# A two-helix minibinder against a maltogenic amylase C-terminal domain protein

The target is a Dyadobacter protein containing a maltogenic amylase C-terminal domain, and the sequence here may be just one domain of it. The site is a largely hydrophobic patch of strands, bordered by loops and helices that carry several acidic side chains. The binder has 76 residues and meets it with two helices.

Target sequence: MESLSDTHSFADIFGIGDGCFVKLRPAEMERLNALVQARPILTHGEFYIRATSLNGVDFVIPETDTLAEHNVIAWSRILDGKEVLCAVNIGEQHHAVLYVTIDNALHEINSRMRCLYASEISPAELNIEVRNGKSIRLTIPPHALVIYE

Starting binder: MSERRRRIRALQNELAMLLLLRLIEVLREFSEFKRAVRNGSGFSEEEVAEKSEEYRAEIEALLQAIKEIQEESRRQ

Predicted structure:
């Protein structure tokens, strides 16, 4: 078997392409590639894996058992005082609904994060809430990638 | 000096993203394995337990590596 290639395209970094389960239709893959090339934050931003909460009160850093059951990974990239939040739902059947922590300093109270990319139909804007600092409530379709700014 | 820190940070971010991609792949493979077991794939109980533990160990190792990178960045 070829165990090769860690040399992936920009889209492969987000789990799209050969060897990854979050497979996009060709048009969605093209849109993601274009976005990644247009937005340096997605490849050069500081990386932060994000804490999540099903109930908006008990936030936990991702752990093996949580990830194995919830099928969601959320992370952010921060560059030049701006943040994008990314998340994948690798589950096949159900929408994932959860709160995800974002940076406390970069967002104004009562502001919103706008959808930059979604591989499946997703909300255009999400309200920033004051929970465990600041967070947003994501609804992520099965087998989908979402990016909010 | 400042250039060296930028280079190290860039490498750390790149490694963290590659580890995240691998983590997603492993989670996908584990999910496929669990589905195969549920659908009556013929795995023995011992095989299921052994394979499940291998997946869990890899997930744990990847998460730990990502967290260690974040801790090093925070110390900068």
């Amino acid at each position: 078997m070829e165990s090769l290639s860690d040399t992936h395209s920009f889209a492969d970094i987000f789990g799209i392409g050969d060897g990854c389960f979050v497979k996009l239709r060709p048009a969605e893959m093209e849109r993601l590639n274009a976005l990644v090339q247009a937005r340096p934050i997605l490849t050069h931003g500081e990386f932060y894996i994000r804490a999540t909460s099903l109930n908006g009160v008990d936030f936990v850093i991702p752990e093996t058992d949580t990830l194995a059951e919830h099928n969601v990974i959320a992370w952010s990239r921060i560059l030049d005082g701006k943040e994008v939040l990314c998340a994948v739902n690798i589950g096949e059947q159900h929408h994932a609904v959860l709160y995800v922590t974002i940076d406390n300093a970069l967002h104004e109270i009562n502001s919103r994060m706008r959808c930059l990319y979604a591989s499946e139909i997703s909300p255009a804007e999400l309200n920033i809430e004051v929970r465990n600092g600041k967070s947003i409530r994501l609804t992520i379709p099965p087998h989908a990638l979402v990016i909010y700014e | 000096m400042s250039e060296r820190r930028r280079r190290i940070r860039a490498l750390q971010n790149e490694l963290a993203m590659l580890l995240l991609l691998r983590l997603i792949e492993v989670l996908r493979e584990f999910s496929e394995f669990k589905r195969a077991v549920r659908n009556g794939s013929g795995f023995s109980e011992e095989e299921v337990a052994e394979k499940s533990e291998e997946y869990r160990a890899e997930i744990e190792a990847l998460l730990q590596a990502i967290k260690e990178i974040q801790e090093e960045s925070r110390r900068q």

Every structure here is computed, as is every verdict on whether a change helps, hurts or preserves binding; nothing is measured. Each design is compared with the parent sequence, meaning the best one so far, and changes are always made to the binder.

## The first helix and the target's strands

Binder R9 forms a salt bridge with target E46, while E32 has no steady partner. What happens with R9→G and E32→T?

Prediction: The design ranks lower. Neither new residue holds a contact, although binder N13 gains a hydrogen bond to the backbone of target G45. Losing the salt bridge is a plausible cause, and glycine may loosen the helix, but the two changes cannot be separated.

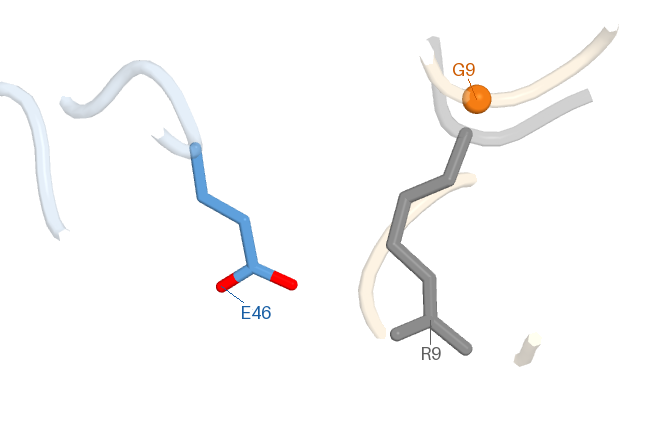
R9→G beside target E46, with the old side chain gray, the new one orange and target residues blue. Throughout, dashed lines are the polar contacts of just the one model drawn; the discussion ignores those that don't recur across predictions.

Binder L23 rests against target I73, and I24 against target I73 and V88. How does the site take L23→F with I24→K?

Prediction: Binding is far weaker in the model, which cannot place the binder reliably. Burying lysine's charge among hydrocarbon side chains is probably costly, though the phenylalanine may also crowd the site.

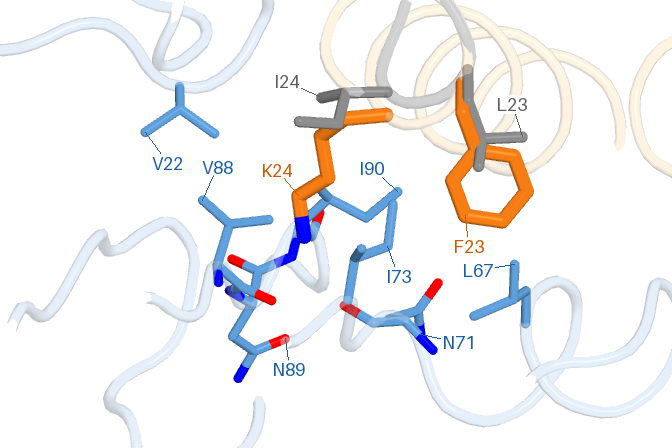
L23→F and I24→K, laid onto the parent's pose, near target I73, V88 and I90.

Binder L20 lies against target F47, I73 and W75. What if L20→A is paired with L23→M, at the leucine beside target I73?

Prediction: This design is much less likely to bind, by the model, and no dependable pose emerges. Alanine presumably leaves a hole over the aromatic rings, but methionine's share is unknown.

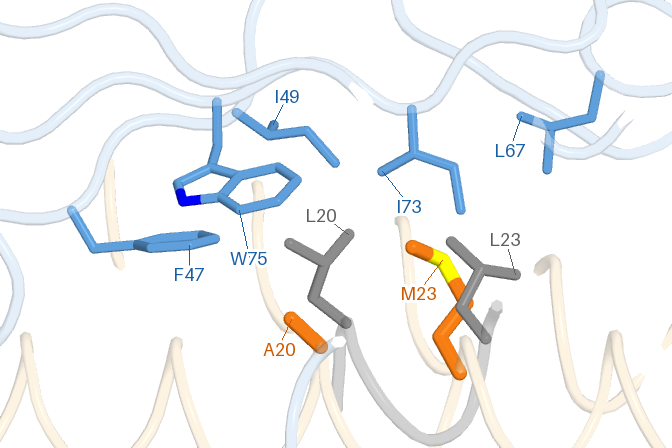
L20→A and L23→M with target F47, I73 and W75.

Binder M17 touches target F47 and W75. What does M17→Y do?

Prediction: It ranks lower. Tyrosine meets target F10 and R77 instead, suggesting that a rigid ring cannot follow methionine's path to its partners.

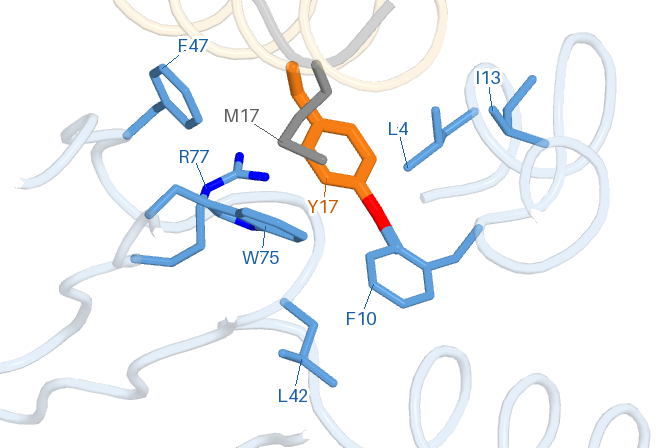
M17→Y among target F10, F47, W75 and R77.

## The face beside target F21 and F10

Binder R28 leans on target F21. What follows from R28→G, which removes the side chain?

Prediction: The design is predicted to bind better, and it becomes the parent sequence. Glycine only grazes F21, while binder I24 loses target I73 and binder Q70 stops nestling against target I49. These contacts do not explain the gain; perhaps a charged arginine sits poorly on this ring.

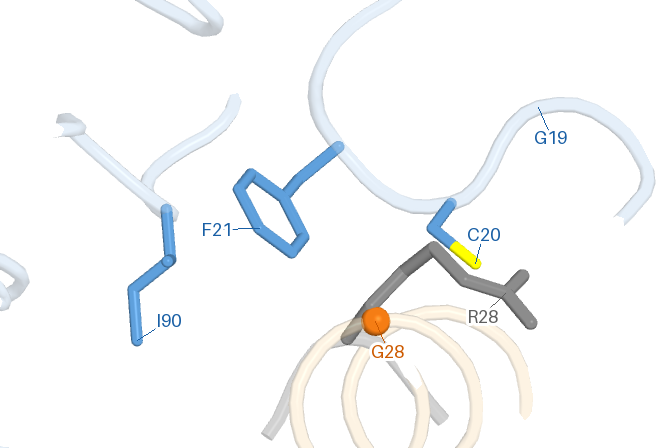
R28→G beside target G19, C20 and F21.

In this parent, binder M17 reaches target F10, F47 and W75. How does M17→L compare?

Prediction: Predicted binding is weaker. Leucine keeps only F10. Like tyrosine, it gives up F47 and W75, so methionine's flexible, unbranched chain seems to matter beyond mere hydrophobicity.

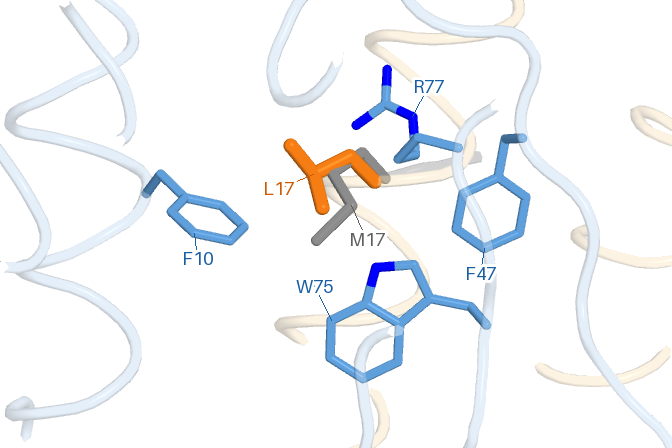
M17→L with target F10, F47 and W75.

Binder I24 now touches target F21 and V88, and L27 touches target L67, I73 and I90. What comes of I24→F with L27→I?

Prediction: The pair ranks higher and is carried forward. F24 spans target I13, F21, I73, W75 and V88, while I27 lies against target F21 and I90. Binder E60 adds backbone hydrogen bonds with target T64, although M17 loses target W75 and salt bridges to target E92 and D65 disappear. The ring probably fills a hydrophobic pocket more completely, but this design does not isolate it.

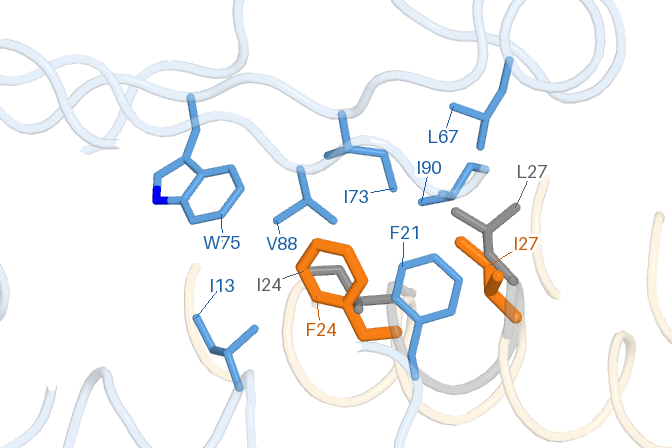
I24→F and L27→I among target I13, F21, I73, W75, V88 and I90.

Binder L18 makes no steady contact with the target. Does L18→A matter?

Prediction: The ranking is about the same, and the parent sequence stays. Alanine makes no lasting contact either, as expected of a position at the periphery.

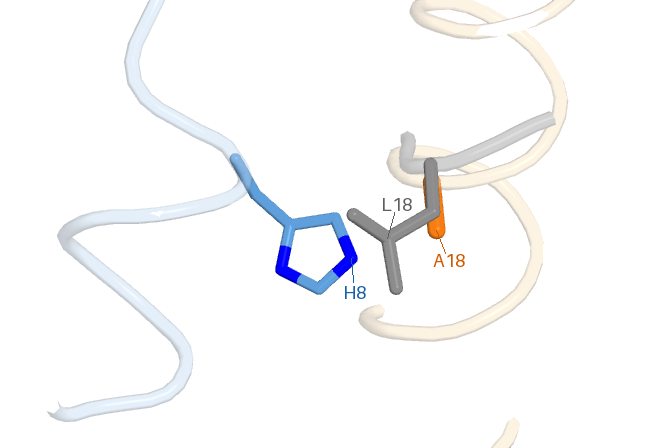
L18→A near target H8.

## The strand at target F47 and the neighboring surface

Binder A16 touches target F47, while S73, on the second helix, has no steady partner. What about A16→S with S73→K?

Prediction: The design is more likely to bind, by the model, and becomes the parent sequence. S16 still touches F47, and K73 forms a salt bridge with target E46 and a hydrogen bond to the F47 backbone. Binder R9 settles against E46 and L18 reaches target H8, while I66 leaves F47. Lysine's long, positive side chain suits an acidic strand edge and is the likelier contributor, though serine may help.

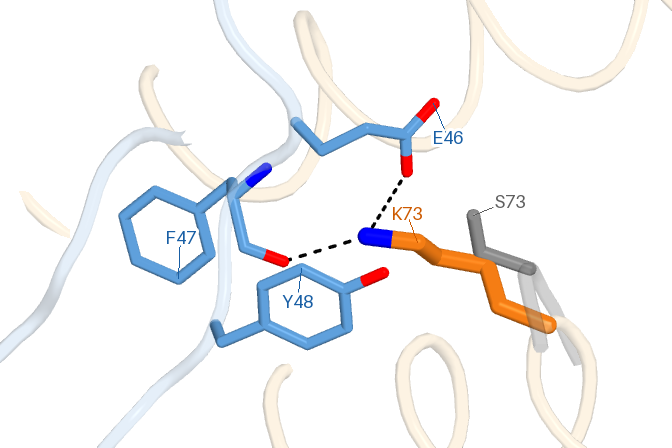
S73→K with target E46, F47 and Y48.

Binder F24 occupies the pocket around target W75 and V88, and K73 holds target E46 and the F47 backbone. What results from F24→A with K73→L?

Prediction: It ranks far lower. A24 merely brushes target G19 and F21, and L73 finds no steady partner. Binder M17 also loses target F10, and E60 its backbone bonds with target T64. Both the emptied pocket and the lost salt bridge could contribute.

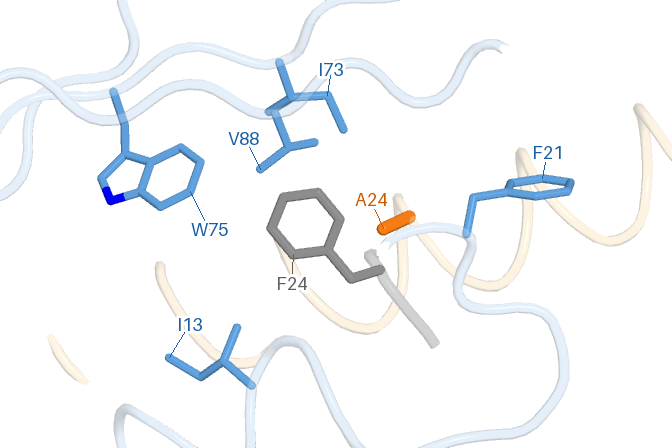
F24→A among target I13, F21, I73, W75 and V88.

Binder E32 now touches target G19 and hydrogen-bonds to its backbone. What is the effect of the shorter acid, E32→D?

Prediction: Predicted binding is essentially unchanged, so the parent stays. D32 loses G19 and sits near the like charge of target D18, and binder E14 loses target L4. Water around this loop may soften both the loss and the repulsion.

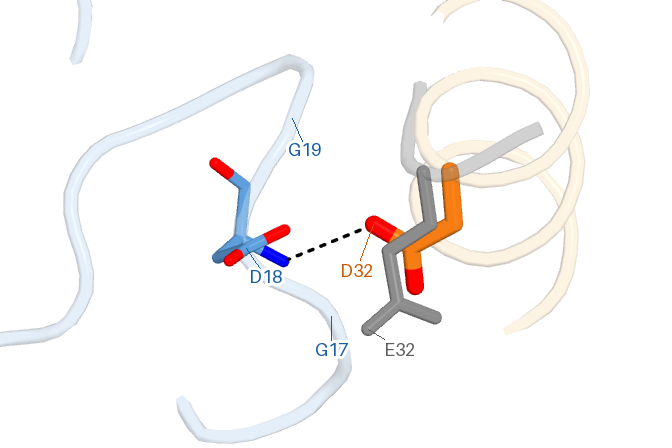
E32→D beside target D18 and G19.

Binder F24 touches target I13, F21, I73, W75 and V88. How does a larger ring, F24→W, fare?

Prediction: The design is predicted to bind worse. Tryptophan keeps only V88, turning toward target F10 and V22, and binder E14, M17 and L18 lose contacts near the target's N-terminus. The pocket seems sized for phenylalanine, with the bigger ring forcing a rearrangement.

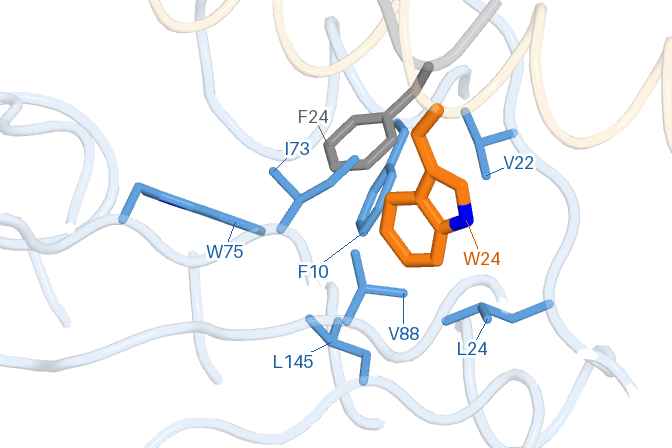
F24→W with target F10, V22, W75 and V88.

On the second helix, binder I66 sits against target I49. What does I66→Y bring?

Prediction: Predicted binding is much weaker. Tyrosine touches target F47 and I49 and hydrogen-bonds to the I49 backbone, yet binder E60 loses its backbone bonds with target T64, and E14 loses target L4. The bulky ring may nudge the helix out of position, costing more than its own contacts return.

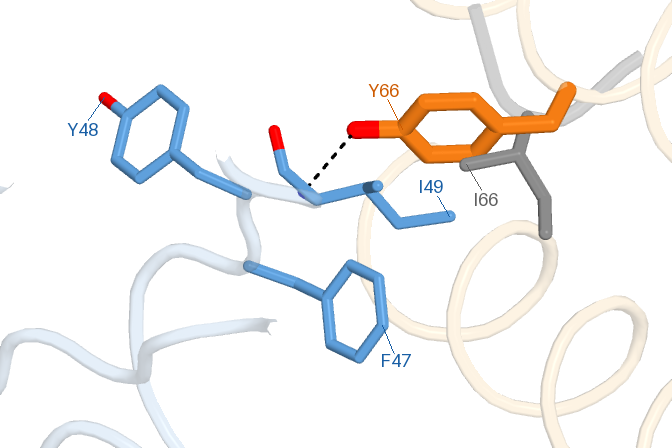
I66→Y beside target F47, Y48 and I49.

Binder N13 lies against target E46 and F47 and hydrogen-bonds to the F47 backbone, while E32 bonds to target G19. What happens with N13→Y and E32→Y?

Prediction: The design ranks far lower. Y13 moves to target G45 and R77, hydrogen-bonding to R77 and the target T43 backbone. Y32 has no steady contact, and binder R9 fits less snugly against E46. Since E32→D gives up G19 at little cost, suspicion falls on position 13, where asparagine's small amide suits the strand's backbone.

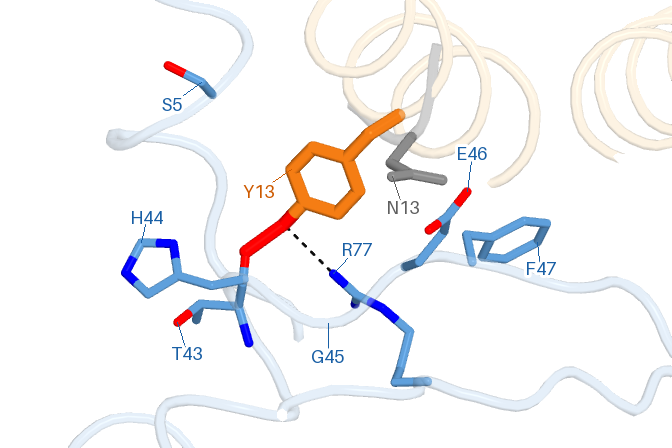
N13→Y among target T43, G45, E46, F47 and R77.

## The loops and the target's N-terminus

Binder L21 touches target H8, D12 and I13, while G28 only skims target G19 and F21. What is the balance of L21→S and G28→Y?

Prediction: The design ranks about level with the parent, which stays. S21 scarcely reaches D12 and I13, whereas Y28 covers target G19, C20 and F21. The binder also gains contacts with target T64 and F47 and loses polar links to target E92 and E63. Gains and losses may cancel, but position 28 evidently has room for a large side chain.

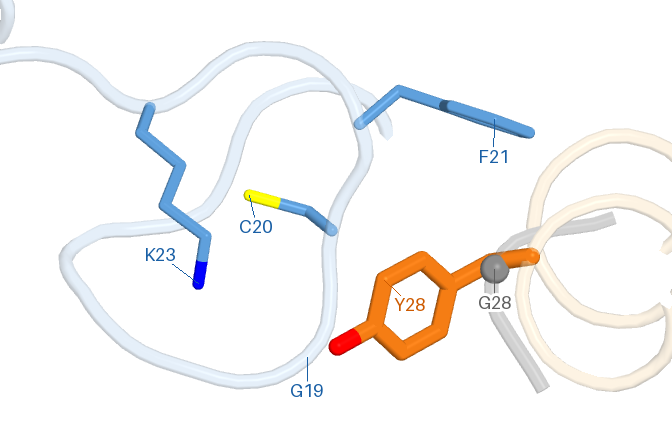
G28→Y beside target G19, C20 and F21.

Binder N13 bonds to the backbone of target F47, and L23 touches target I73. What do N13→F and L23→S produce?

Prediction: The design is predicted to bind far worse. It adopts a different pose, with F13 against target T43 and H44 and S23 against target L145. Removing a hydrogen bond and a hydrophobic contact together probably unseats the helix, though neither can be blamed alone.

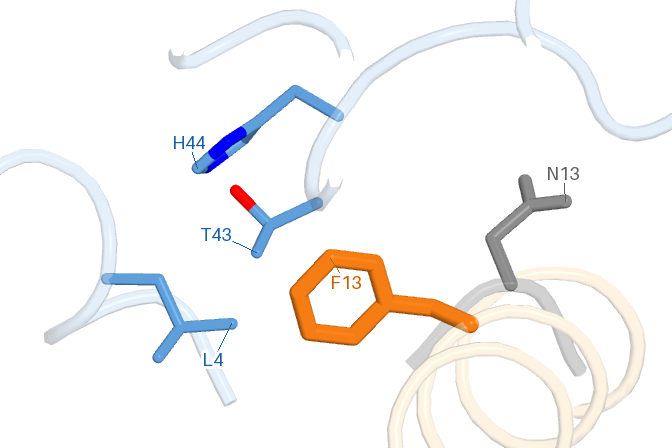
N13→F near target T43 and H44, with the parent binder laid onto the new pose.

Binder E25 makes only glancing contact with target I16. Does E25→D register?

Prediction: The ranking holds roughly steady, and the parent is kept. Aspartate has no persistent contact, but there was probably little to lose.

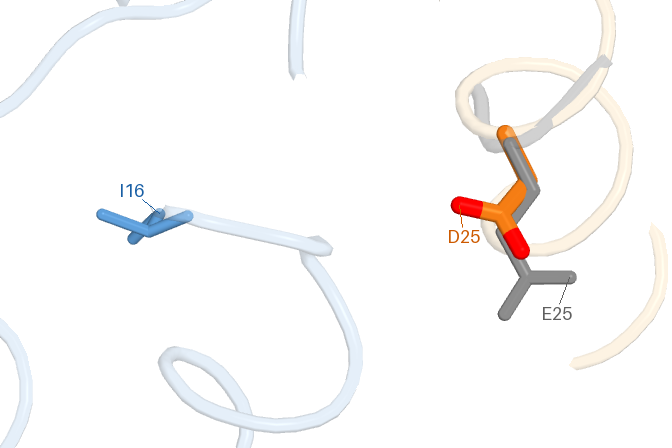
E25→D near target I16.

Binder L21 touches target H8, D12 and I13, and I27 touches target F21 and I90. What if the isomers trade places, L21→I and I27→L?

Prediction: The design is about as likely to bind, by the model, and the parent stays. I21 keeps only target I13, while L27 adds target L67 and binder S31 reaches target F21. Either isomer seems acceptable, which points to F24 as the likelier source of the earlier gain from I24→F with L27→I.

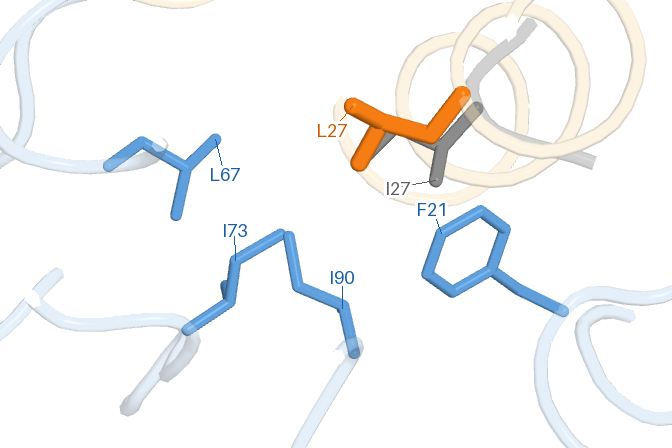
I27→L among target F21, L67 and I90.

Binder E14 rests against target L4 and S5. What does reversing its charge, E14→K, do?

Prediction: Predicted binding is much the same, and the parent is retained. Lysine makes no steady contact and binder L18 loses target H8, suggesting that this rim contributes little.

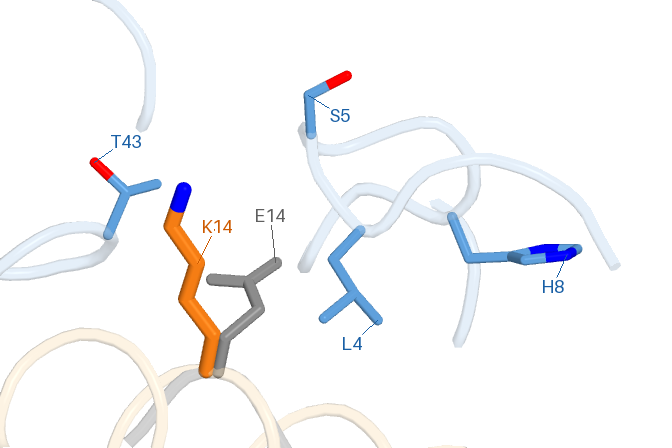
E14→K near target L4, S5 and H8.

## The interface as a whole

The best design carries A16→S, I24→F, L27→I, R28→G and S73→K. It ranks far higher than the starting binder, and its modelled interface is confident.

Final binder: MSERRRRIRALQNELSMLLLLRLFEVIGEFSEFKRAVRNGSGFSEEEVAEKSEEYRAEIEALLQAIKEIQEEKRRQ

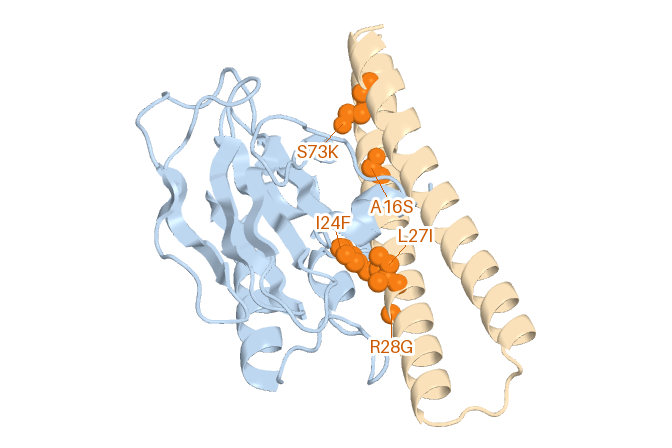
The final complex, with the target pale blue, the binder pale orange and side chains that differ from the start as orange spheres.

The predictions favor a closely fitted hydrophobic core on the binder's first helix. Position 24 does best with phenylalanine, between target I13, F21, I73, W75 and V88. Position 17 prefers flexible methionine, and position 27 takes isoleucine or leucine. The leucines at 20 and 23 look worth keeping, although they are only ever changed alongside another residue.

Around that core, the predictions favor polar side chains matched to the target's strand edge: binder R9 and K73 for target E46, and N13 and K73 for the backbone of target F47. On the second helix, the better designs keep a compact hydrophobic residue at 66 and hydrogen bonds from E60 to target T64. Binder positions 14, 18, 25 and 32 tolerate at least some substitution, and 28 does better with glycine than arginine.

The lower-ranked designs suggest avoiding a charge, a cavity or an oversized ring at binder position 24, and aromatic side chains at 13, 17 and 66, even where they make new contacts of their own.